# An antibody Fv against a DUF4406 domain-containing protein

Target, the DUF4406 domain-containing protein: MKGTIAYIAGPITGRLETYEQEFAAAAAHLKGLGAVVLNPAMLPIGLKSHQSYMNICLPMLREAEAIVMLPGWQDSKGAQMELDEARRIGMPVWHFIHHPPHGAAPTLEVMHHGQ

Starting Fv: VH: EVQLVQSGAEVKKPGASVKVSCKASGYTIRRYYMYWVRQAPGQGLEWIGEINTRAGGTNFNEKFKSRATLTVDTSTSTAYLELSSLRSEDTAVYYCARDDWFDYWGQGTLVTVSS VL: DIQMTQSPSSLSASVGDRVTITCKASQNIYSGFAWFQQKPGKAPKGLIYSASRLRSGVPSRFSGSGSGTDFTLTISSLQPEDFATYYCQQSYNDPYTFGQGTKVEIK

In silico complex, binder last:
């Protein structure tokens, strides 16, 4: 990950109160690996709609060199749209795995097609 | 249990306005986007718009943008759709639905517009 | 606007039959696609999200496939409670749009 521009994707809907913390923790971990982090959770909460966020986030993703999926991304439409775009442009895909017990350091693993 | 309970049926004259309520229970309304959809008698489903229940931002189908207003009162856990300048073609069942995948729906509110 | 076209608009089938409904998007929507079931006088109910993911509580006889522009809902063995109208939906780009519906009737 050293010097890699990494974009974080994960669920925001259903977590509107807490998603910033989850994205921030992932961002800190990736920065610790030497990545340059694009964190969409830093966008202002004042944007009008889900579509407004996606209209900013998809171009932001296209500036990245890798996408990192947070746990729970499978149920998030926004994260799925970002994964679809990453695969369209041939971007490497990683997933950020949270281990039990809660509070253990998460691990970063390559996501294979069909996962 | 997640429930969306809508206000009762309404009969309106052309040119009037209607305000449909959608009361959420079983979850925190600020955690999920709310969507509005309508269905004219014997016809399919038509998306009206969405509201960010945390920030209050909205996005509309252009067809409704000039006449529709979406709001949320978090103190009562209630979302509202207001549609003005009603026409006979606005006769439909109006639904609220939660989340980007429309996982829970209200029971529907019939609005009849007749001269 | 992205148009969603279902086929057929109606069909008649018997309990136990395999039923296939198709939906075509007017442009690439990747997996921003869902299937809904609606019975008379009721709100729609989600069956499939993200093109192929079965919602919790939906029977395994329902399955979805496809990506891009061509999508399919399959009911492997039709049950009495499956007689309903089925709608496809894209939520890839606004305005979000639905297919015109497919009514599944008793033969």
């Amino acid at each position: 990950m050293k010097g890699t521009i990494a974009y974080i994707a994960g669920p925001i809907t259903g977590r509107l109160e807490t998603y910033e913390q989850e994205f921030a923790a992932a961002a800190a971990h990736l920065k610790g690996l030497g990545a340059v982090v694009l964190n969409p959770a830093m966008l202002p909460i004042g944007l009008k709609s889900h579509q407004s966020y996606m209209n900013i986030c998809l171009p932001m993703l296209r500036e990245a060199e890798a996408i990192v999926m947070l746990p729970g991304w499978q149920d998030s439409k926004g994260a799925q749209m970002e994964l679809d775009e990453a695969r369209r442009i041939g971007m490497p895909v990683w997933h950020f795995i949270h281990h039990p017990p809660h509070g253990a350091a998460p691990t970063l693993e390559v996501m294979h097609h069909g996962q | 249990e997640v429930q969306l309970v809508q206000s009762g049926a309404e009969v309106k004259k052309p040119g009037a306005s209607v305000k449909v309520s959608c009361k959420a229970s079983g979850y925190t309304i600020r955690r999920y986007y709310m969507y509005w959809v309508r269905q004219a008698p014997g016809q399919g489903l038509e998306w009206i718009g969405e509201i960010n229940t945390r920030a209050g931002g909205t996005n509309f189908n252009e067809k409704f943008k000039s006449r529709a207003t979406l709001t949320v009162d978090t103190s009562t856990s209630t979302a509202y759709l207001e549609l003005s300048s009603l026409r006979s073609e606005d006769t439909a069942v109006y639904y609220c639905a939660r989340d980007d995948w429309f996982d829970y729906w209200g029971q529907g509110t019939l609005v009849t517009v007749s001269s | 606007d992205i148009q969603m076209t279902q086929s057929p608009s109606s069909l008649s089938a018997s309990v136990g039959d395999r039923v296939t409904i198709t939906c075509k998007a007017s442009q690439n929507i990747y997996s921003g696609f869902a299937w809904f079931q609606q019975k008379p006088g009721k709100a729609p109910k989600g069956l499939i999200y993200s093109a192929s993911r079965l919602r919790s509580g939906v029977p395994s006889r329902f399955s979805g496939s496809g990506s891009g522009t061509d999508f399919t809902l399959t009911i492997s063995s039709l049950q009495p409670e499956d007689f309903a109208t089925y709608y496809c939906q894209q939520s890839y780009n606004d305005p979000y749009t639905f297919g015109q519906g497919t009514k599944v009737e008793i033969k």

The site comprised a loop from T13 to E17, a stretch from I45 to Y53, and a mostly helical segment from W73 to D84. The heavy chain (HC) covered the loop and the area around S49, the light chain (LC) faced Q51 and the helical segment, and both met at K77. Binder residues are marked HC or LC, and unmarked residues are the target's. Numbering is sequential along each chain. Whether a mutation strengthened binding, weakened it or left it alone was computed rather than measured, as were all structures.

## Around K48, S49 and K77

HC Y33W + HC G57A was predicted to strengthen binding and became the running best. The tyrosine had rested against L16, S49 and H50, whereas the broader tryptophan ring spanned T13 and S49. Alanine's methyl turned a glancing contact with K48 into close packing. Nearby, HC N52 gained a hydrogen bond to the I45 backbone, while HC T58 lost its backbone bond to K48. Either mutation may have helped by filling space.

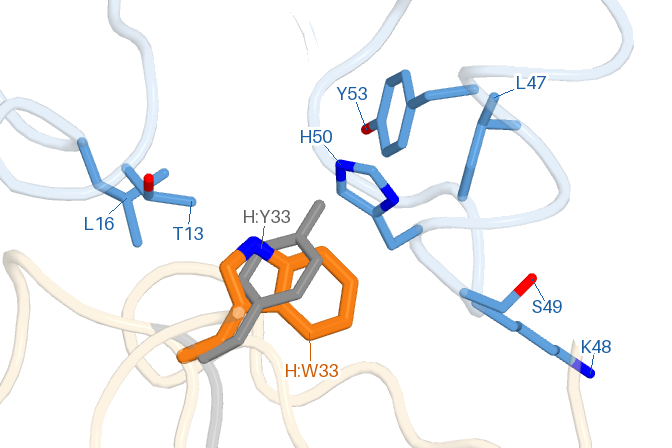
HC Y33W near T13, L16, S49 and H50, with the old side chain gray, the new one orange and target residues blue. Each close-up shows one of several predicted models, with close polar atoms joined by dashes; the description keeps to bonds found in a majority of the models.

With HC T58S + LC S91G, predicted affinity rose again, and both were kept. HC position 58 only grazed K48 with either residue. LC G91 gave up serine's side-chain contacts with K77 but retained the backbone hydrogen bond, suggesting that the backbone was what mattered there. Elsewhere, LC S50 gained a hydrogen bond to Q80.

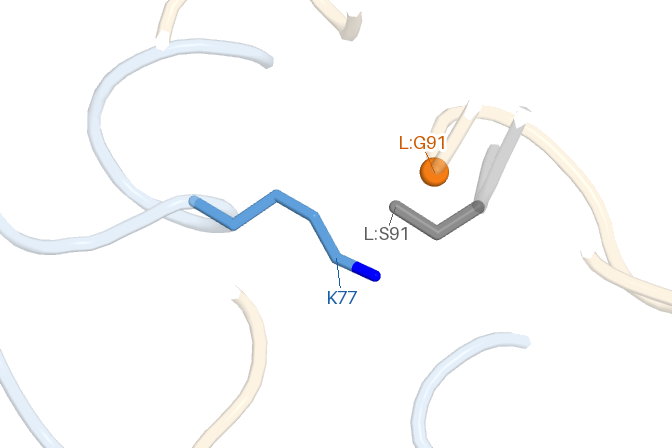
LC S91G beside target K77.

HC W33Y + LC Y30G ranked lower than the running best. The tryptophan by now covered T13, L16, S49 and H50, and tyrosine held only T13 and L16. Glycine removed the LC ring that had lain against D84 and R88. Either loss of aromatic surface could have been responsible.

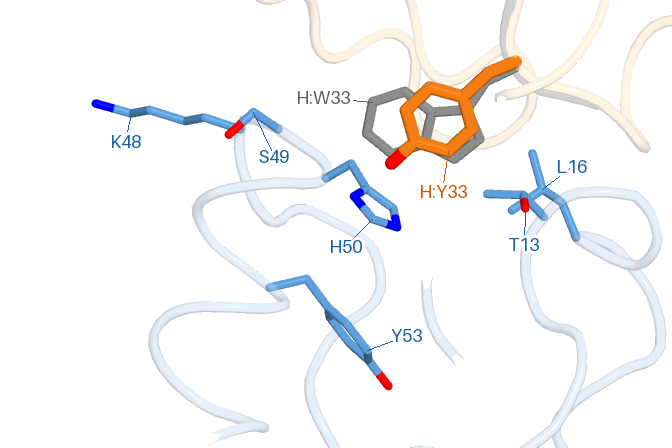
HC W33Y among target T13, L16, S49 and H50.

## The E17 edge and S49

HC R31Y + LC R53Q was predicted to weaken binding greatly. HC R31 had paired its backbone with R15 and L16 and leaned on E17, while LC R53 had lain against Q74. The variant could not be placed reliably on the target, so the contacts could not show which arginine was missed.

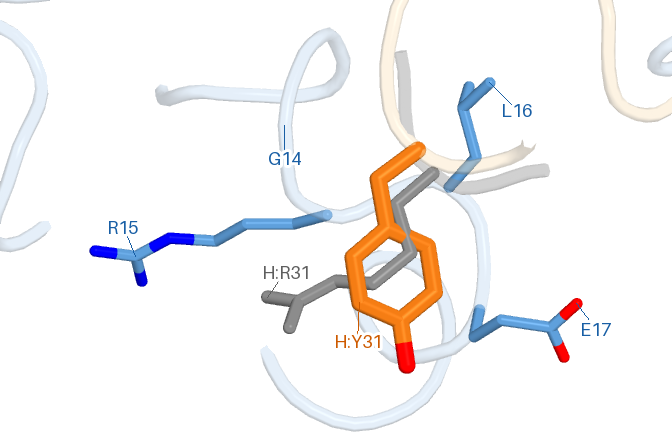
HC R31Y with target G14, R15, L16 and E17.

Predicted binding was weaker with HC R30K + HC R54L. Lysine preserved the salt bridge to E17. Leucine still met L16 and I45, but could supply neither arginine's salt bridge to E20 nor its hydrogen bond to the L16 backbone. Those polar losses were a plausible cause, although HC D100 also lost its bonds to T13 and K77.

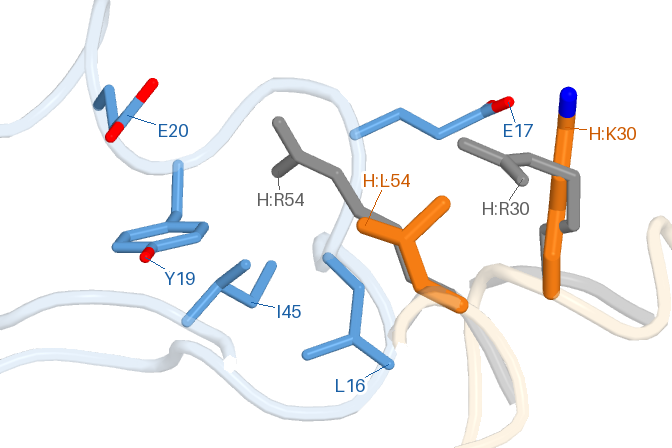
HC R30K + HC R54L near target L16, E17, E20 and I45.

HC E50D + HC N59G was predicted to be harmful. Both original side chains had pressed against S49, and shortening them removed that packing. HC S58 and HC G59 formed backbone bonds with K48, but these apparently did not offset the looser fit at S49 or the lost bonds from HC D100 to T13 and K77.

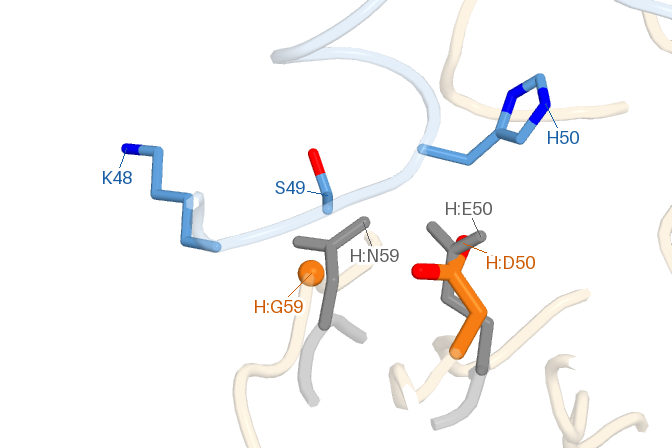
HC E50D + HC N59G beside target K48, S49 and H50.

## The W73–D84 segment and its neighbours

HC D99N + LC G32V ranked higher and became the running best. Asparagine kept aspartate's hydrogen bond to T13 while removing a negative charge next to HC D100. Valine, where glycine had made no lasting contact, set a hydrophobic branch against M81 and K77, both of which offer long nonpolar stretches. HC W33 also gained a backbone bond with T13. Both mutations were plausible contributors.

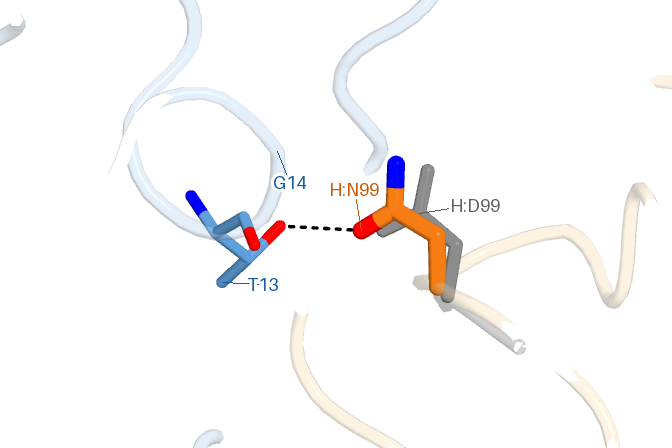
HC D99N next to target T13 and G14.

For LC R53H + LC Y96K, predicted affinity fell sharply. The shorter histidine lost arginine's contacts with W73 and Q74. LC Y96 had hydrogen-bonded to K77, and lysine instead put a positive charge close to that positive side chain. Repulsion where the two chains met was a likely cost, though it could not be separated from the histidine's effect.

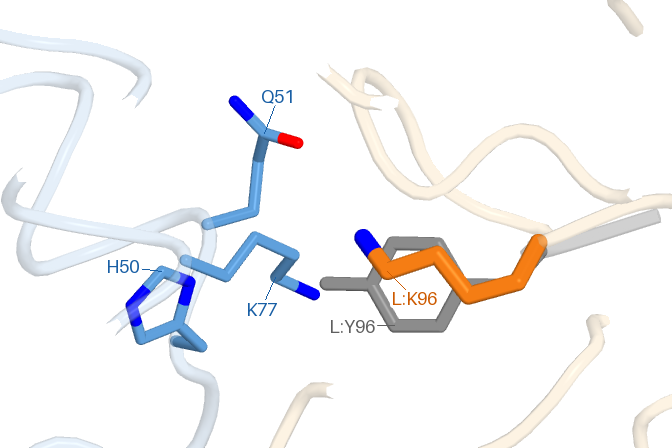
LC Y96K with target H50, Q51 and K77.

HC R31K + LC S31N was predicted to weaken binding. Lysine reproduced arginine's backbone bonds to R15 and L16 and its contact with E17. Asparagine, however, lost the hydrogen bonds that the compact serine had made to Q80 and D84, making the LC mutation the likelier cause.

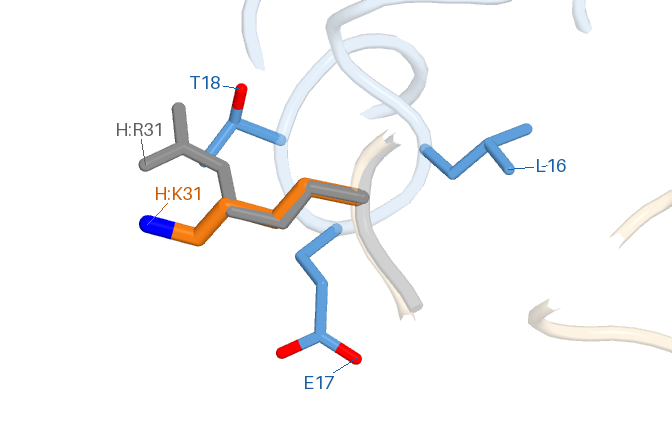
HC R31K alongside target L16, E17 and T18.

LC Y30G + LC S50G was predicted to be helpful, and both were carried forward. The glycines largely relinquished tyrosine's contacts with D84 and R88 and serine's with Q80, so local contacts did not explain the gain. Farther away, HC N99 bonded to the G14 backbone, HC D100 settled against T13, and HC W101 bonded to the Q74 backbone. Trimming the LC may have let the HC CDR3 loop seat better. LC Y30G had also been part of a lower-ranked pair, a reminder that a pair's result need not apply to each member.

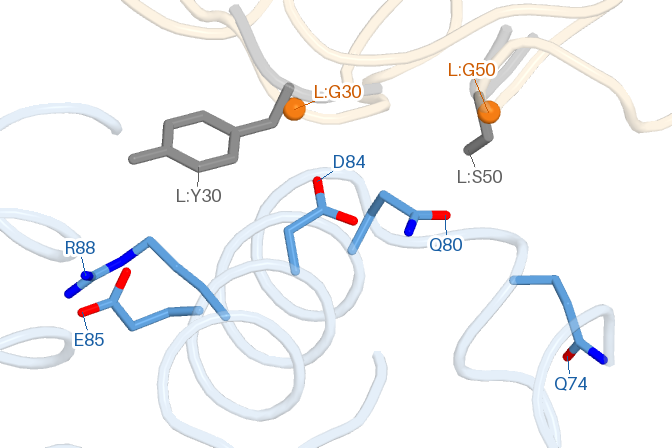
LC Y30G + LC S50G facing target Q80, D84 and R88.

HC E50R + LC S31D ranked far lower. HC E50 had only brushed S49 and H50, while LC S31 had touched Q80 and bonded through its backbone to D84. No dependable arrangement of the complex emerged. Aspartate may have repelled D84, and arginine may have been too long or too positive near K77, but both ideas remained conjecture.

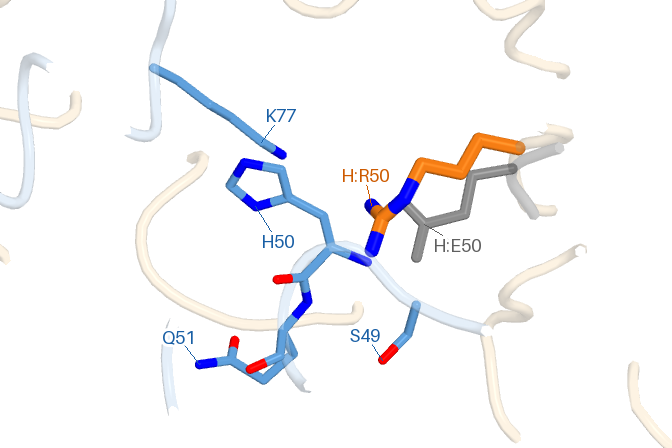
HC E50R laid onto the earlier design's pose, near target S49, H50, Q51 and K77.

With HC W101N + LC S31Y, predicted binding was weaker. The tryptophan had stretched across D75, S76, K77 and Q80 and bonded to the backbones of Q74 and D75. Asparagine scarcely reached D75. LC Y31 kept serine's contacts and added packing against D84, so losing the broad indole ring was the more probable cause.

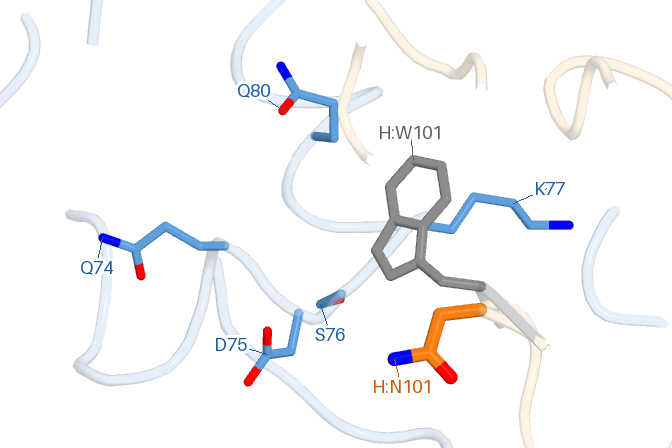
HC W101N along target Q74, D75, S76, K77 and Q80.

## The T13–E17 loop

HC W33F + HC D100V was predicted to be very harmful. Phenylalanine retained packing with T13, S49 and H50 but lost L16 and the backbone bond to T13. The aspartate had linked T13 to the K77 backbone through hydrogen bonds, which valine's side chain could not make. The salt bridge from HC R54 to E20 also disappeared, suggesting a wider loosening along this loop.

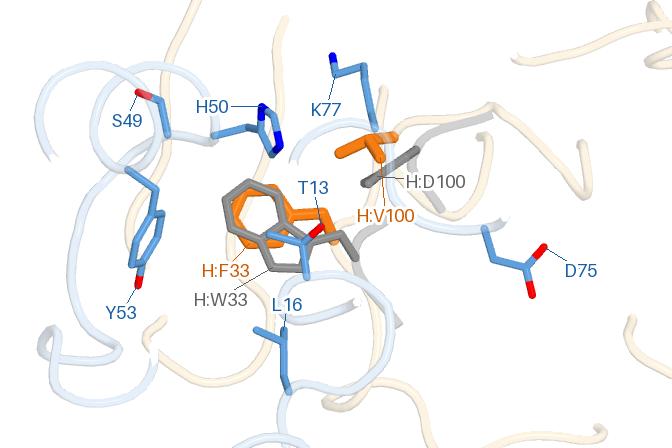
HC W33F + HC D100V among target T13, L16, S49, H50 and K77.

Predicted affinity fell with HC W33Y + HC N99D. Tyrosine held T13 and L16 but let go of S49 and H50. Aspartate made no persistent contact where asparagine had bonded to T13 and G14. It had bonded to T13 in an earlier design, so its fit seemed to depend on its surroundings.

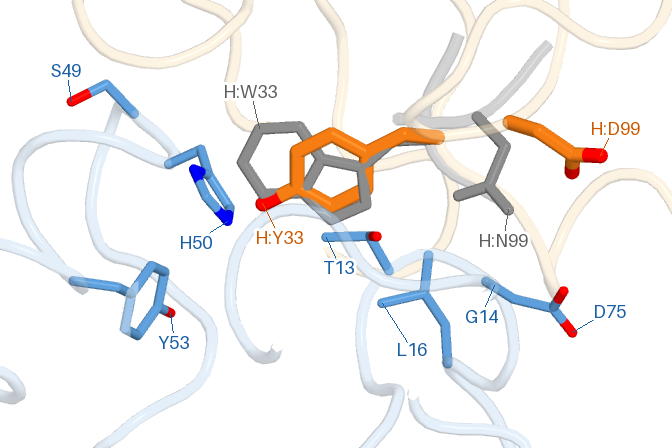
HC W33Y + HC N99D near target T13, G14, L16, S49 and H50.

HC R31N + LC Y92N left predicted binding about the same, and the running best was unchanged. HC N31 kept the backbone pairing with R15 and L16, exchanging the E17 salt bridge for hydrogen bonds to the L16 and E17 backbones. LC N92 lost most of tyrosine's contact with M81. Either both side chains were replaceable, or a gain offset a loss.

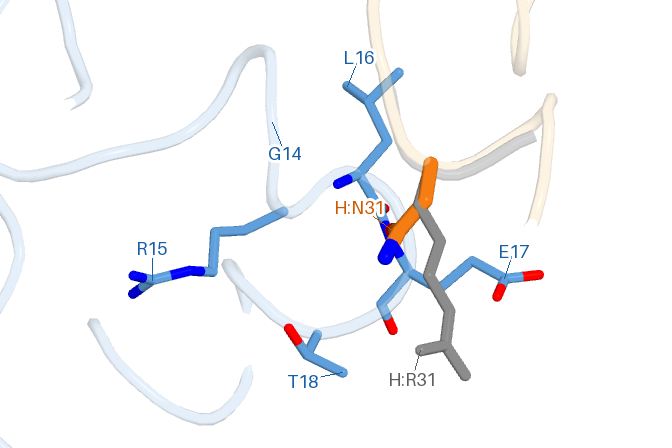
HC R31N beside target G14, R15, L16 and E17.

HC R31W + HC D100E ranked lower. Tryptophan still lay against E17 but lost the salt bridge and the backbone bond to R15. Glutamate preserved the hydrogen bonds to T13 and K77, though its packing shifted from T13 to S76, and neighbouring HC N99 lost its bonds to T13 and G14. Added bulk at either position may have disturbed this close polar network.

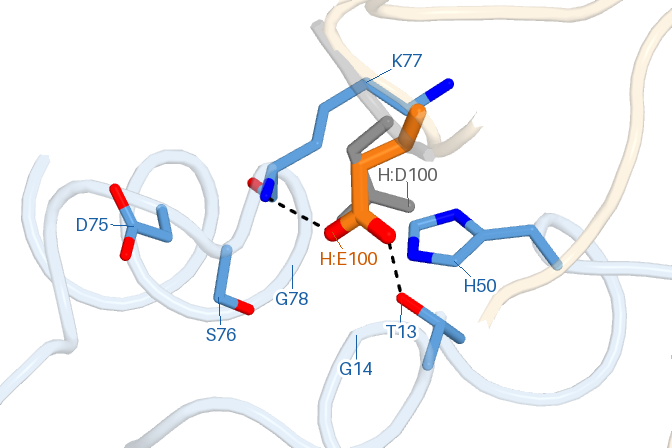
HC D100E with target T13, G14, S76 and K77.

HC R30S + HC N52H was predicted to weaken binding. Serine replaced the E17 salt bridge with a hydrogen bond, and histidine traded asparagine's bond to the I45 backbone for contact with L16. Bonds from HC W33 to T13 and from HC N99 to G14 also vanished. The new residues still touched the target, but seemingly matched its polar groups less well.

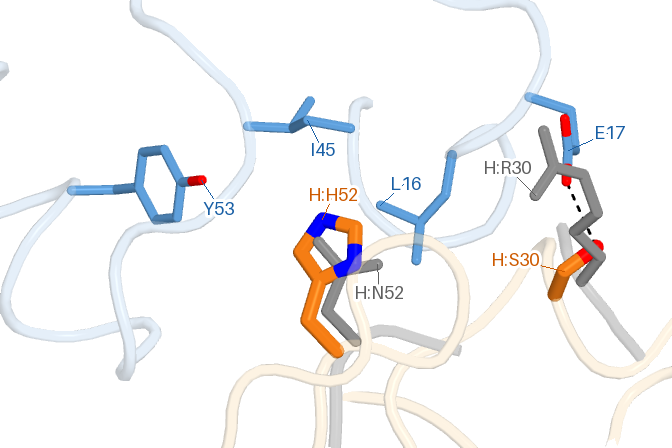
HC R30S + HC N52H near target L16, E17, I45 and Y53.

HC W33Y + HC S58T was predicted to be harmful. Threonine, like serine, only skimmed K48. Tyrosine again gave up S49 and H50, and HC N99 lost its bonds to T13 and G14. Every return to tyrosine had ranked lower, each with a different partner mutation, which pointed to a preference for tryptophan without isolating it.

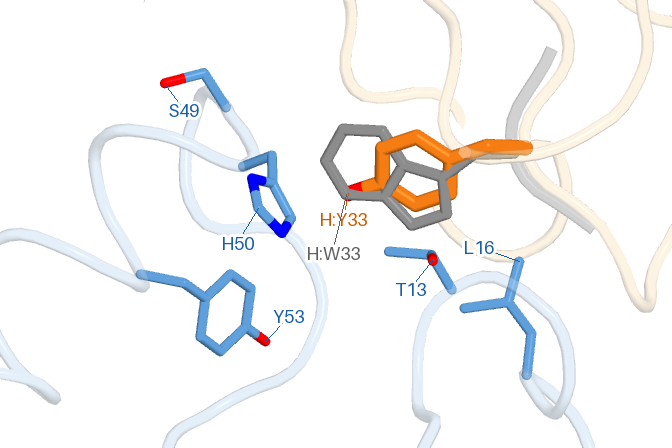
HC W33Y amid target T13, L16, S49, H50 and Y53.

## The interface as a whole

The best design overall carried HC Y33W + HC G57A + HC T58S + HC D99N + LC Y30G + LC G32V + LC S50G + LC S91G. Its predicted binding was far stronger than that of the starting Fv, and its interface was modelled with confidence.

Final Fv: VH: EVQLVQSGAEVKKPGASVKVSCKASGYTIRRYWMYWVRQAPGQGLEWIGEINTRAGASNFNEKFKSRATLTVDTSTSTAYLELSSLRSEDTAVYYCARNDWFDYWGQGTLVTVSS VL: DIQMTQSPSSLSASVGDRVTITCKASQNIGSVFAWFQQKPGKAPKGLIYGASRLRSGVPSRFSGSGSGTDFTLTISSLQPEDFATYYCQQGYNDPYTFGQGTKVEIK

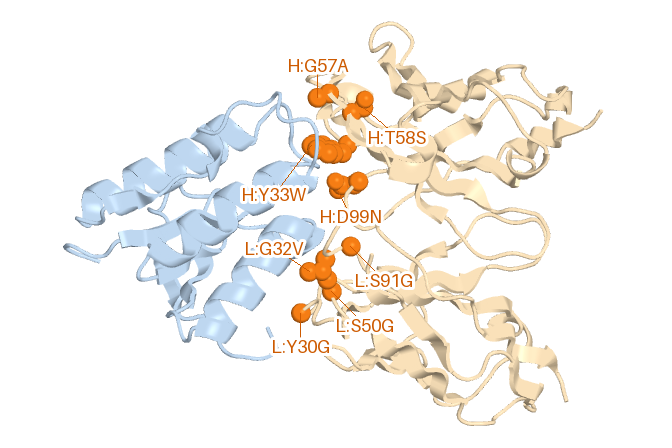
The whole final complex, with the target pale blue, the binder pale orange and side chains that differ from the start as orange spheres.

Because mutations came in pairs, preferences at single positions remained inferences. Along the T13–E17 loop, the predictions favored tryptophan at HC 33 to reach across to S49 and H50, with short hydrogen-bonding side chains at HC 99 and HC 100, namely asparagine and aspartate. They also favored positive residues at HC 30 and HC 54 opposite E17 and E20, and asparagine at HC 52 for the I45 backbone. HC 31 appeared to need its backbone pairing more than its charge.

On the helical segment, the predictions favored a broad ring at HC 101, arginine at LC 53, a small hydrophobic residue at LC 32, serine at LC 31 and tyrosine at LC 96 as a partner for K77. Glycine suited LC 30, LC 50 and LC 91. They argued against shrinking either interface tryptophan, making HC 54 or HC 100 nonpolar, putting aromatic rings at HC 31, and bringing positive charge to K77 or negative charge to D84.